Binder substitutions against a Brevundimonas DUF4258 protein

The target is a DUF4258 domain-containing protein from Brevundimonas.

Target sequence: MDLQMTTHAVTRASQRGVPHDLIADLLTYADLETNVGGGCVALSMSRRRLADRDLRPTVGRNIDRLRNLTVVCDAGDGSIVTVLHQEGARGRRYHRA

Starting binder sequence: HLSPAEQARLDALKPLKDLVRQGRRTLAKIKDPKKYEKHRKIRMHRLKHVLSRAAKALAAKGDPEMVALLNAVIAIKDVDEFIREIAKFERENL

In silico complex, binder last:
């Protein structure tokens, strides 16, 4: 697998039922990079990006799941340190346009 | 007019072209140099992943020259060198 993930991130993805191909799609297509403290940056999809006509055919069914997915990366080495599948007010923090 | 091989190359490289363009737009909005530094390693990871997906697709299509170019860029460990080589790759191939 070409994804650079910590052991913690692998465990969290499994616990949350987030398949690696969904993480890979987020890594490829995310348009938001949000500083979240602790030397980390969150990757996520804005509402504008999710509405992009060219993206929907490319990612297919994954488009609906990308809406609520956040991938957190370490700035020091760029590795994925966790994945979040959040809804509601907390999730909106990472999905602002 | 593009040959089938040229079209396959463009299709495989489109996500790379999109990510590079997106990265430039994001960096243009970052006025604090410290925030820019935080994005560099993450961008390298994202771009290497996309390069790897493109190399895999083009290997299946029998394009060993492009696969070799992509793998050479993927192998770069130094982030400053990687950024320069991605810019060069974009100019020459995208």
């Amino acid at each position: 697998m070409d994804l650079q993930m910590t052991t913690h991130a692998v465990t969290r993805a499994s616990q949350r039922g987030v398949p690696h191909d969904l993480i890979a799609d987020l890594l490829t297509y995310a348009d938001l990079e949000t500083n979240v403290g602790g030397g980390c940056v969150a990757l996520s999809m804005s509402r504008r990006r999710l509405a992009d006509r060219d993206l929907r055919p490319t990612v297919g069914r994954n488009i609906d799941r990308l809406r609520n997915l956040t991938v957190v990366c370490d700035a020091g080495d760029g590795s994925i340190v966790t994945v979040l599948h959040q809804e509601g007010a907390r999730g909106r923090r990472y999905h602002r346009a | 007019h593009l040959s089938p091989a040229e079209q396959a190359r463009l299709d495989a490289l489109k996500p790379l072209k999109d990510l590079v363009r997106q990265g430039r737009r994001t960096l243009a909005k970052i006025k604090d140099p410290k925030k820019y530094e935080k994005h560099r390693k993450i961008r390298m990871h994202r771009l290497k992943h996309v390069l790897s997906r493109a190399a895999k697709a083009l290997a299946a299509k029998g394009d060993p020259e492009m696969v070799a170019l992509l793998n050479a860029v993927i192998a770069i460990k130094d982030v400053d060198e990687f950024i320069r080589e991605i810019a060069k790759f974009e100019r020459e191939n995208l």

All structures here are modeled, and the binding effects estimated from them have not been tested by experiment.

1. How do the binder substitutions p.His39Phe and p.Ala68Arg affect the starting design? Prediction: Predicted affinity is higher, and this design becomes the incumbent, the best so far and the base for further substitutions. In binder helix 2, His39 hydrogen-bonds to target Glu33, whereas Phe39 rests against target Val41. A nonpolar ring plausibly suits that strand residue. Binder position 68, in helix 3, has no stable target contact either way, although its contribution cannot be separated out.

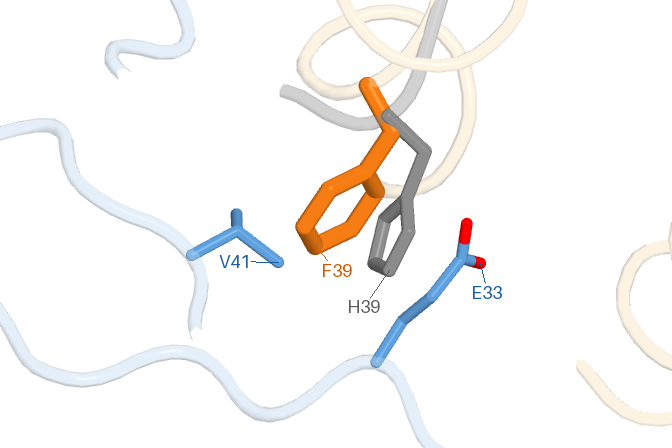
The p.His39Phe substitution, with the old side chain gray, the new one orange, and target Glu33 and Val41 blue. These views use one predicted model apiece and draw its polar contacts as dashes; the text goes by what most predictions agree on, which may be fewer bonds.

2. What follows from p.Lys38Phe, p.Val50Leu and p.Ile74Ala? Prediction: The design comes out far behind in the prediction, with no reliable placement on the target. In the incumbent, Lys38 grazes target Ala75 and Val50 sits against target Thr28, while Ile74 in helix 3 has no lasting target contact. Bulkier side chains may crowd the interface, or alanine may loosen the binder's fold.

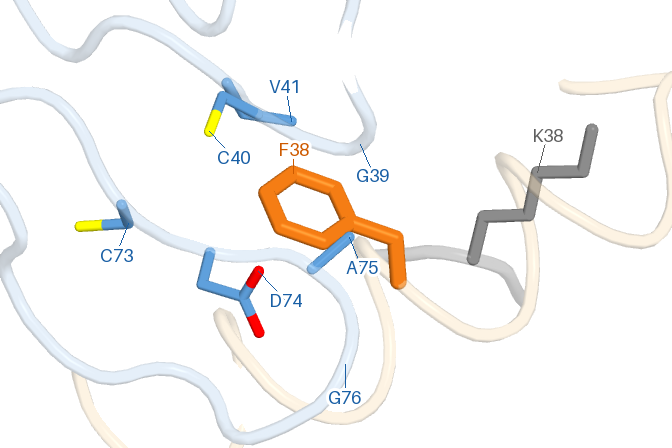
The p.Lys38Phe variant overlaid on the earlier pose, near target Cys40, Val41 and Ala75.

3. Where do p.Arg46Lys and p.His49Ile, both in helix 2, leave the binder? Prediction: Its predicted affinity is lower than the incumbent's. Lys46 keeps the salt bridge to target Glu33 but loses arginine's hydrogen bonds to the backbone of target Leu27 and Ala30. Ile49 still touches target Leu3 and Ala24, without histidine's hydrogen bonds. One likely cost is that lysine's amine cannot bridge as many partners as arginine's broad guanidinium group.

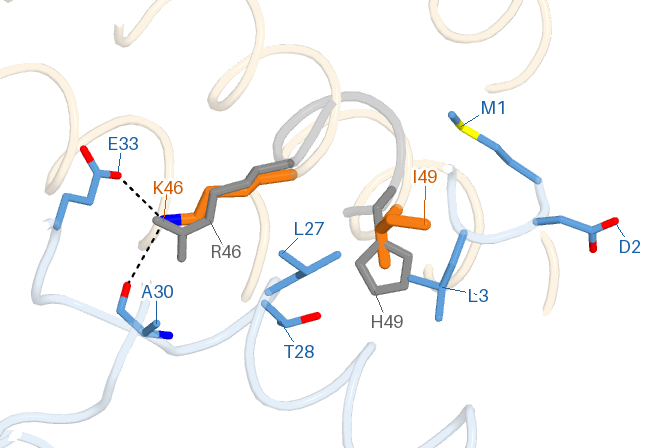
Substitutions p.Arg46Lys and p.His49Ile beside target Leu3, Leu27, Ala30 and Glu33.

4. What happens with p.Arg46His and p.Lys48Leu? Prediction: Predicted affinity is much lower, and the binding arrangement is uncertain. Histidine is shorter than arginine and mostly neutral, so it probably cannot link target Glu33 with the backbone of Leu27 and Ala30. Binder Lys48 only brushes target Met1 in the incumbent, making position 46 the likelier cause.

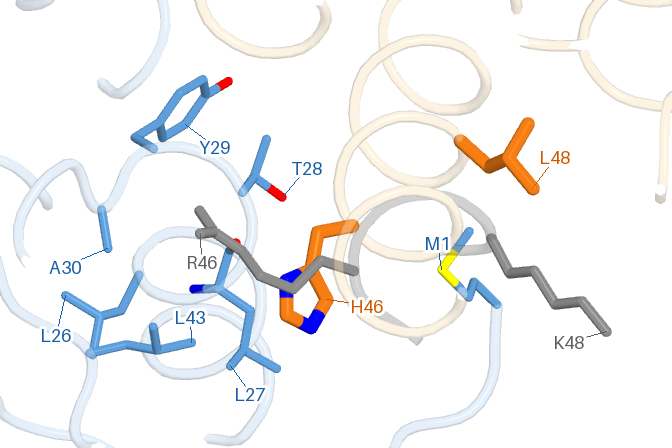
Substitutions p.Arg46His and p.Lys48Leu with target Met1, Leu27, Ala30 and Leu43.

5. How does a design with p.Pro15Leu, p.Gln22Glu and p.Arg43Glu fare? Prediction: It falls far behind the incumbent in the prediction. In binder helix 1, Leu15 keeps proline's contact with target Tyr29 but not Thr28, and Glu22 loses glutamine's contacts with target Ala30 and Asp31. Binder Glu43 puts a negative charge beside target Glu33 in place of a salt bridge. Repulsion from this acidic stretch is a reasonable explanation.

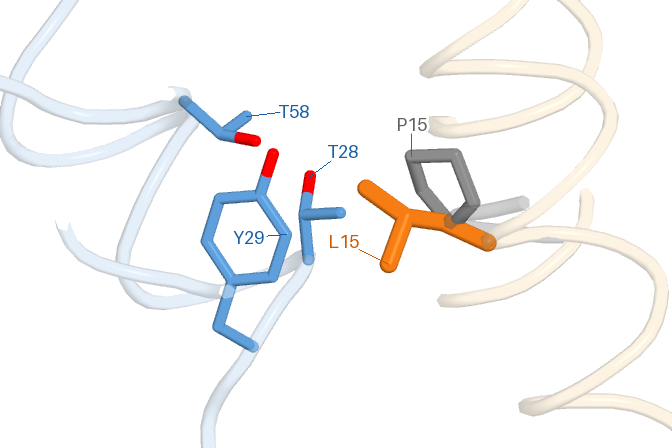
The p.Pro15Leu substitution near target Thr28 and Tyr29.

6. What is the effect of p.Lys41His, p.Arg46Lys and p.His49Tyr? Prediction: Together they give much lower predicted affinity and no dependable model of the complex. The incumbent's Lys41 touches target Asp77, its Arg46 bonds to the target backbone, and its His49 nestles among target Leu3, Ala24 and Leu27. Losing arginine's bonds while accommodating a larger ring may be too disruptive.

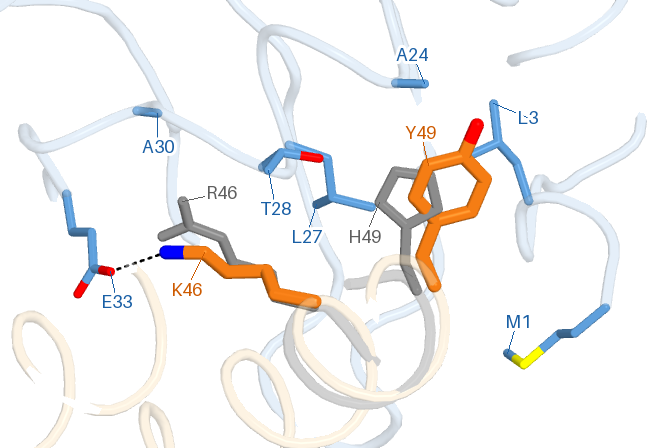
Substitutions p.Arg46Lys and p.His49Tyr among target Leu3, Ala24, Leu27 and Glu33.

7. How does the binder respond to p.Gln22Arg and p.Lys35Ile? Prediction: It comes out ahead in the prediction, and both substitutions enter the incumbent. Arg22 gives up glutamine's hydrogen bond to the target Ala30 backbone but stays against target Asp31, where positive charge may help despite nearby target Arg49. Ile35 gains a light touch on target Asn35, and binder Lys38 now bonds to the backbone of target Cys40. Either substitution could be responsible.

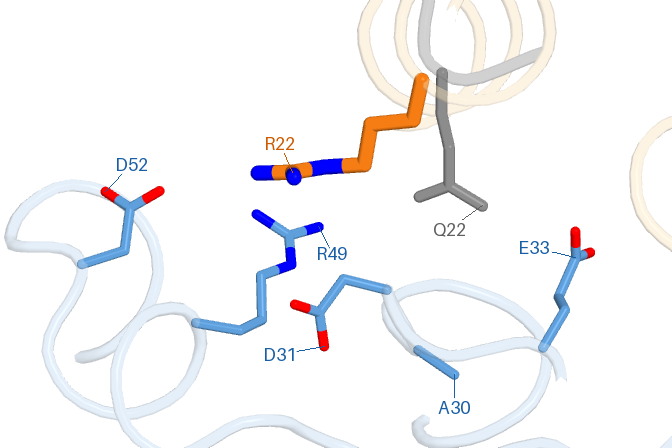
The p.Gln22Arg substitution with target Ala30, Asp31 and Arg49.

8. What do p.Arg46Leu, p.Val50Leu and p.Arg53Gln do together? Prediction: Predicted affinity is far lower, and the binder sits differently. Leu46 meets target Gly39 instead of arginine's partners, and Leu50 leaves target Thr28. Gln53 retains neither arginine's salt bridge to target Asp25 nor its hydrogen bonds to Ala24 and Thr28. The arginines may be what aligns helix 2 on the target.

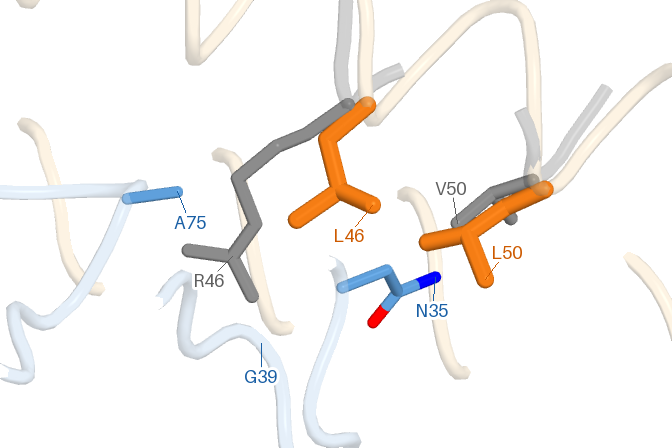
Substitutions p.Arg46Leu and p.Val50Leu with target Asn35, Gly39 and Ala75, the earlier binder overlaid on this design's pose.

9. How do p.Arg46Trp and p.Arg53Tyr compare with the incumbent's residues? Prediction: The prediction puts this design far behind, without settling on a binding position. The incumbent's arginines pair with target Glu33 and Asp25, respectively. Neutral aromatic rings cannot form those salt bridges, and their extra surface apparently does not compensate.

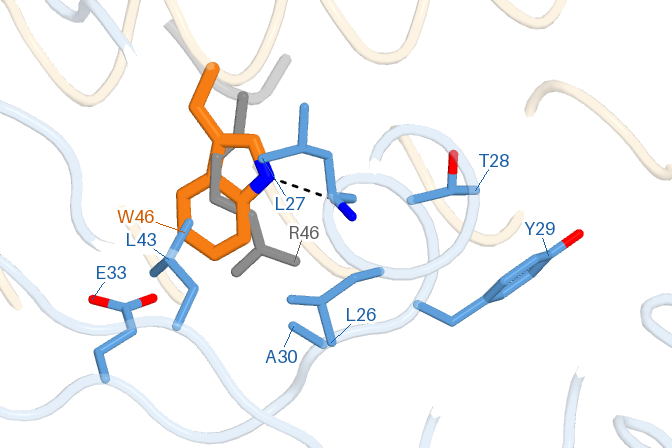
The p.Arg46Trp substitution beside target Leu27, Ala30, Glu33 and Leu43.

10. What results from p.Arg43Lys and p.Val50Ala? Prediction: Predicted affinity is about unchanged, so the incumbent stays. Lys43 preserves arginine's salt bridge to target Glu33. Ala50 loses valine's contact with target Thr28, and binder His49 loses its hydrogen bonds to target Ala24 and Thr28, suggesting that these interactions are dispensable here.

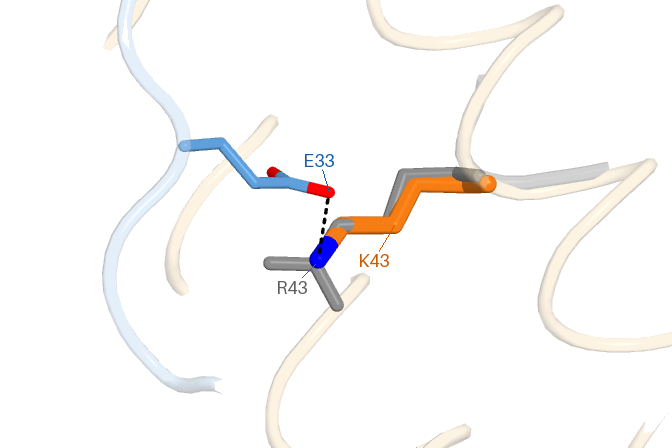
The p.Arg43Lys substitution next to target Glu33.

11. What if helix 1 carries p.Pro15Phe and p.Asp18Met? Prediction: This design has much lower predicted affinity and cannot be placed reliably. The incumbent's Pro15 lies against target Thr28 and Tyr29, while its Asp18 has no consistent partner. A large ring may not fit where compact proline does, though the contacts do not establish a cause.

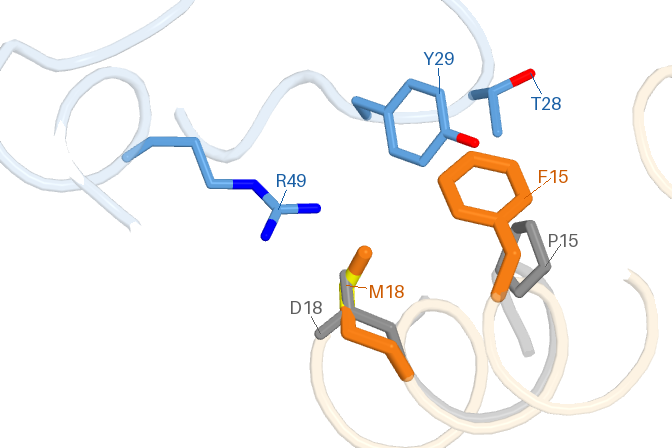
Substitutions p.Pro15Phe and p.Asp18Met overlaid on the earlier pose, with target Thr28, Tyr29 and Arg49.

12. Where does a design with p.Ile35His, p.Phe39Ala and p.Arg53Ala stand? Prediction: It comes out far behind in the prediction. None of the new side chains holds a target contact. Gone are Ile35's touch on target Asn35, Phe39's packing across target Glu33, Asn35 and Val41, and Arg53's bonds to target Ala24, Asp25 and Thr28. Alanine is presumably too short to serve either patch.

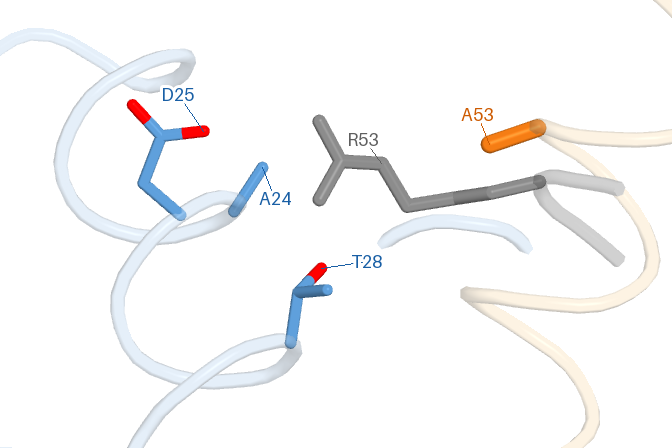
The p.Arg53Ala substitution with target Ala24, Asp25 and Thr28.

13. What comes of p.Pro15Ser, p.His45Arg and p.Val50Ile? Prediction: Predicted affinity is far lower, and no trustworthy arrangement emerges. The incumbent's His45 hydrogen-bonds to the backbone of target Ala75 and Gly78, while its Pro15 and Val50 both touch target Thr28. A long arginine may fit the target loop poorly, or packing around Thr28 may suffer.

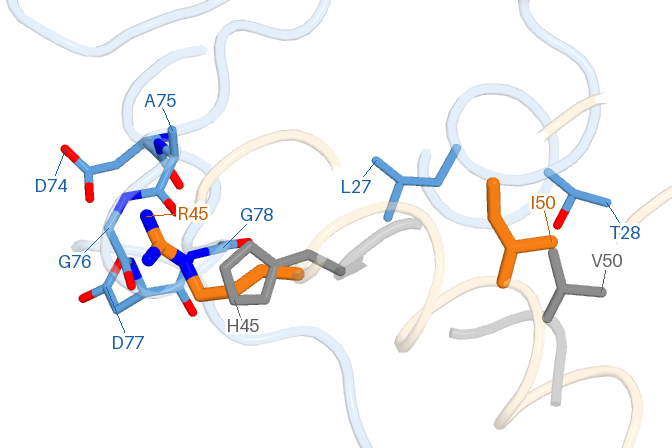
Substitutions p.His45Arg and p.Val50Ile overlaid on the earlier pose, near target Thr28, Ala75 and Gly78.

14. How does the combination of p.Ala28Arg, p.Arg43Thr and p.His49Phe perform? Prediction: With higher predicted affinity, it becomes the incumbent. Phe49 trades histidine's hydrogen bonds for packing that takes in target Leu3 as well as Ala24 and Leu27, a plausible match for this nonpolar patch. Thr43 gives up the salt bridge to target Glu33, so that pairing appears optional. Binder position 28 has no stable target contact before or after, but Arg22 on the same helix gains bonds to the backbone of target Thr28 and Ala30. The credit cannot be assigned to one substitution.

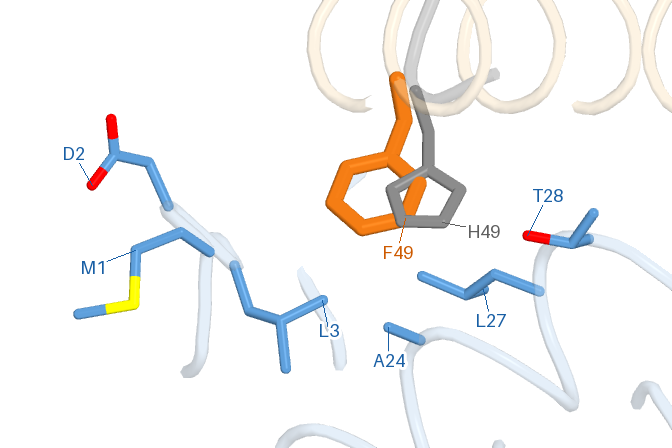
The p.His49Phe substitution among target Leu3, Ala24, Leu27 and Thr28.

15. What is expected of p.Asp18Phe, p.Leu19Arg and p.Lys56Arg? Prediction: The design comes out behind in the prediction. Phe18 leans on target Tyr29 and Arg49, replacing aspartate's salt bridge to the latter. Where Leu19 only grazes target Thr28, Arg19 bonds to the backbone of Thr28 and Ala30, but binder Arg22 loses its own bond to Thr28. Arg56 keeps the salt bridge to target Asp2. The new contacts seem not to repay those lost.

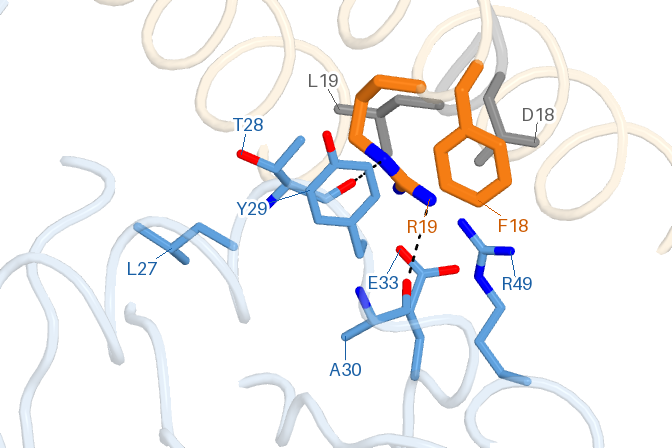
Substitutions p.Leu19Arg and p.Asp18Phe near target Thr28, Tyr29, Ala30 and Arg49.

16. How do p.His45Phe and p.Phe49Leu play out? Prediction: The design is roughly level in the prediction, and the incumbent remains. Phe45 lacks histidine's backbone hydrogen bonds but still lies along target Asp77 and Gly78. Leu49 covers target Leu3, Ala24 and Leu27, as phenylalanine does. Packing may matter more at these sites than a particular side chain.

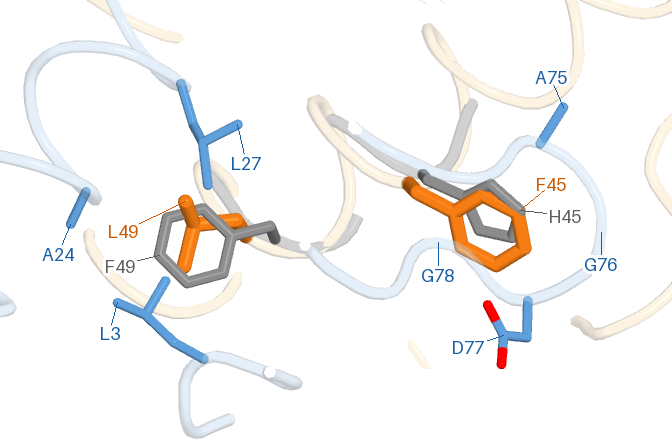
Substitutions p.Phe49Leu and p.His45Phe with target Leu3, Ala24, Leu27, Asp77 and Gly78.

17. What does pairing p.Arg46Lys with p.Arg53Phe produce? Prediction: Much lower predicted affinity results, and the binder's placement is unresolved. Lysine retains the charge facing target Glu33 but probably misses arginine's backbone bonds, as in design 3. Phenylalanine can reproduce neither Arg53's salt bridge to target Asp25 nor its hydrogen bond to target Thr28.

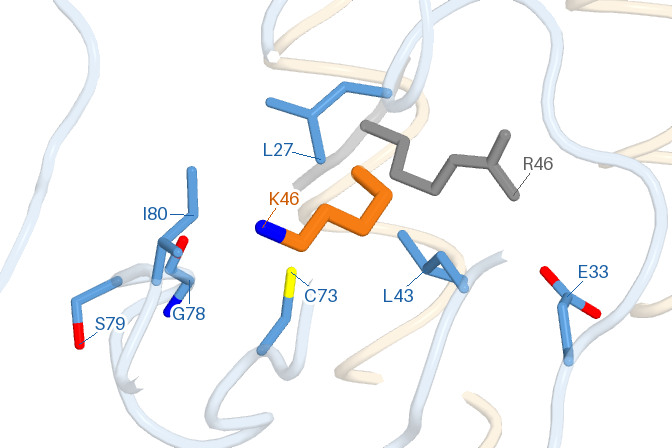
The p.Arg46Lys variant overlaid on the earlier pose, beside target Leu27, Glu33 and Leu43.

18. How does the binder fare with p.Lys38Leu and p.Val50Leu? Prediction: It lands far behind in the prediction, with no convincing bound arrangement. The incumbent's Lys38 hydrogen-bonds to target Asn35 and the Cys40 backbone, which a leucine side chain cannot do. Leu50 may also crowd target Thr28, where valine fits. As in design 2, the two effects cannot be separated.

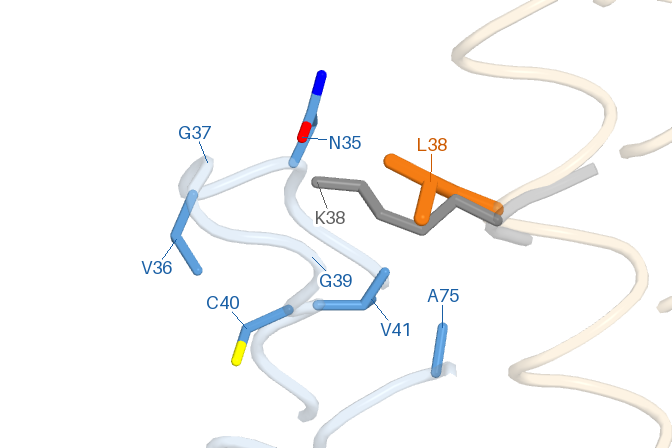
The p.Lys38Leu variant overlaid on the earlier pose, with target Asn35, Cys40, Val41 and Ala75.

The best overall is design 14, whose predicted affinity is much higher than the starting binder's and whose interface is modeled with confidence. It carries p.Gln22Arg, p.Ala28Arg, p.Lys35Ile, p.His39Phe, p.Arg43Thr, p.His49Phe and p.Ala68Arg.

Final binder sequence: HLSPAEQARLDALKPLKDLVRRGRRTLRKIKDPKIYEKFRKITMHRLKFVLSRAAKALAAKGDPEMVRLLNAVIAIKDVDEFIREIAKFERENL

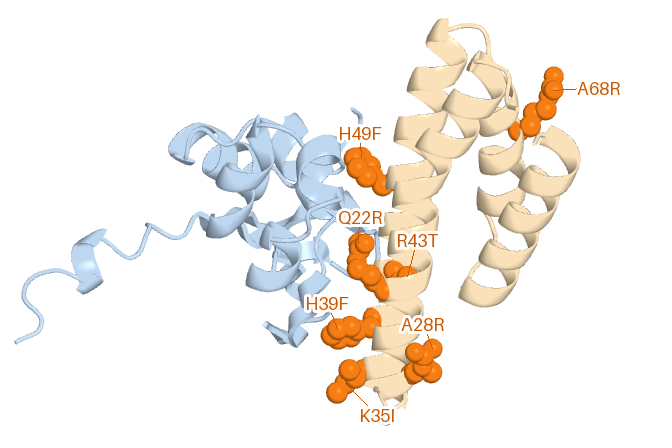
The whole final complex, with the target pale blue, the binder pale orange, and side chains that differ from the start as orange spheres.

The predictions favor an interface carried by binder helix 2, with arginine at positions 46 and 53. Arg46 joins target Glu33 to the backbone of Leu27 and Ala30, while Arg53 engages target Asp25 and Thr28. Every design replacing either falls behind, although none changes one alone.

Around them, the predictions favor nonpolar packing: phenylalanine at binder position 39 against target Val41, the unvaried Ile42 beside it, and phenylalanine or leucine at 49 against target Leu3, Ala24 and Leu27. They also favor a hydrogen-bonding lysine at binder position 38, and accept a histidine or phenylalanine ring at 45. In helix 1, the favored binder has compact Pro15 against target Tyr29, Asp18 paired with target Arg49, and Arg22 beside target Asp31.

Binder position 43 tolerates arginine, lysine or threonine, but the predictions argue against acidic residues there and at 22, near target Glu33 and Asp31. They also disfavor replacing binder Pro15, making position 38 hydrophobic, or exceeding valine's size at 50. Each of these cautions rests on designs with several substitutions at once.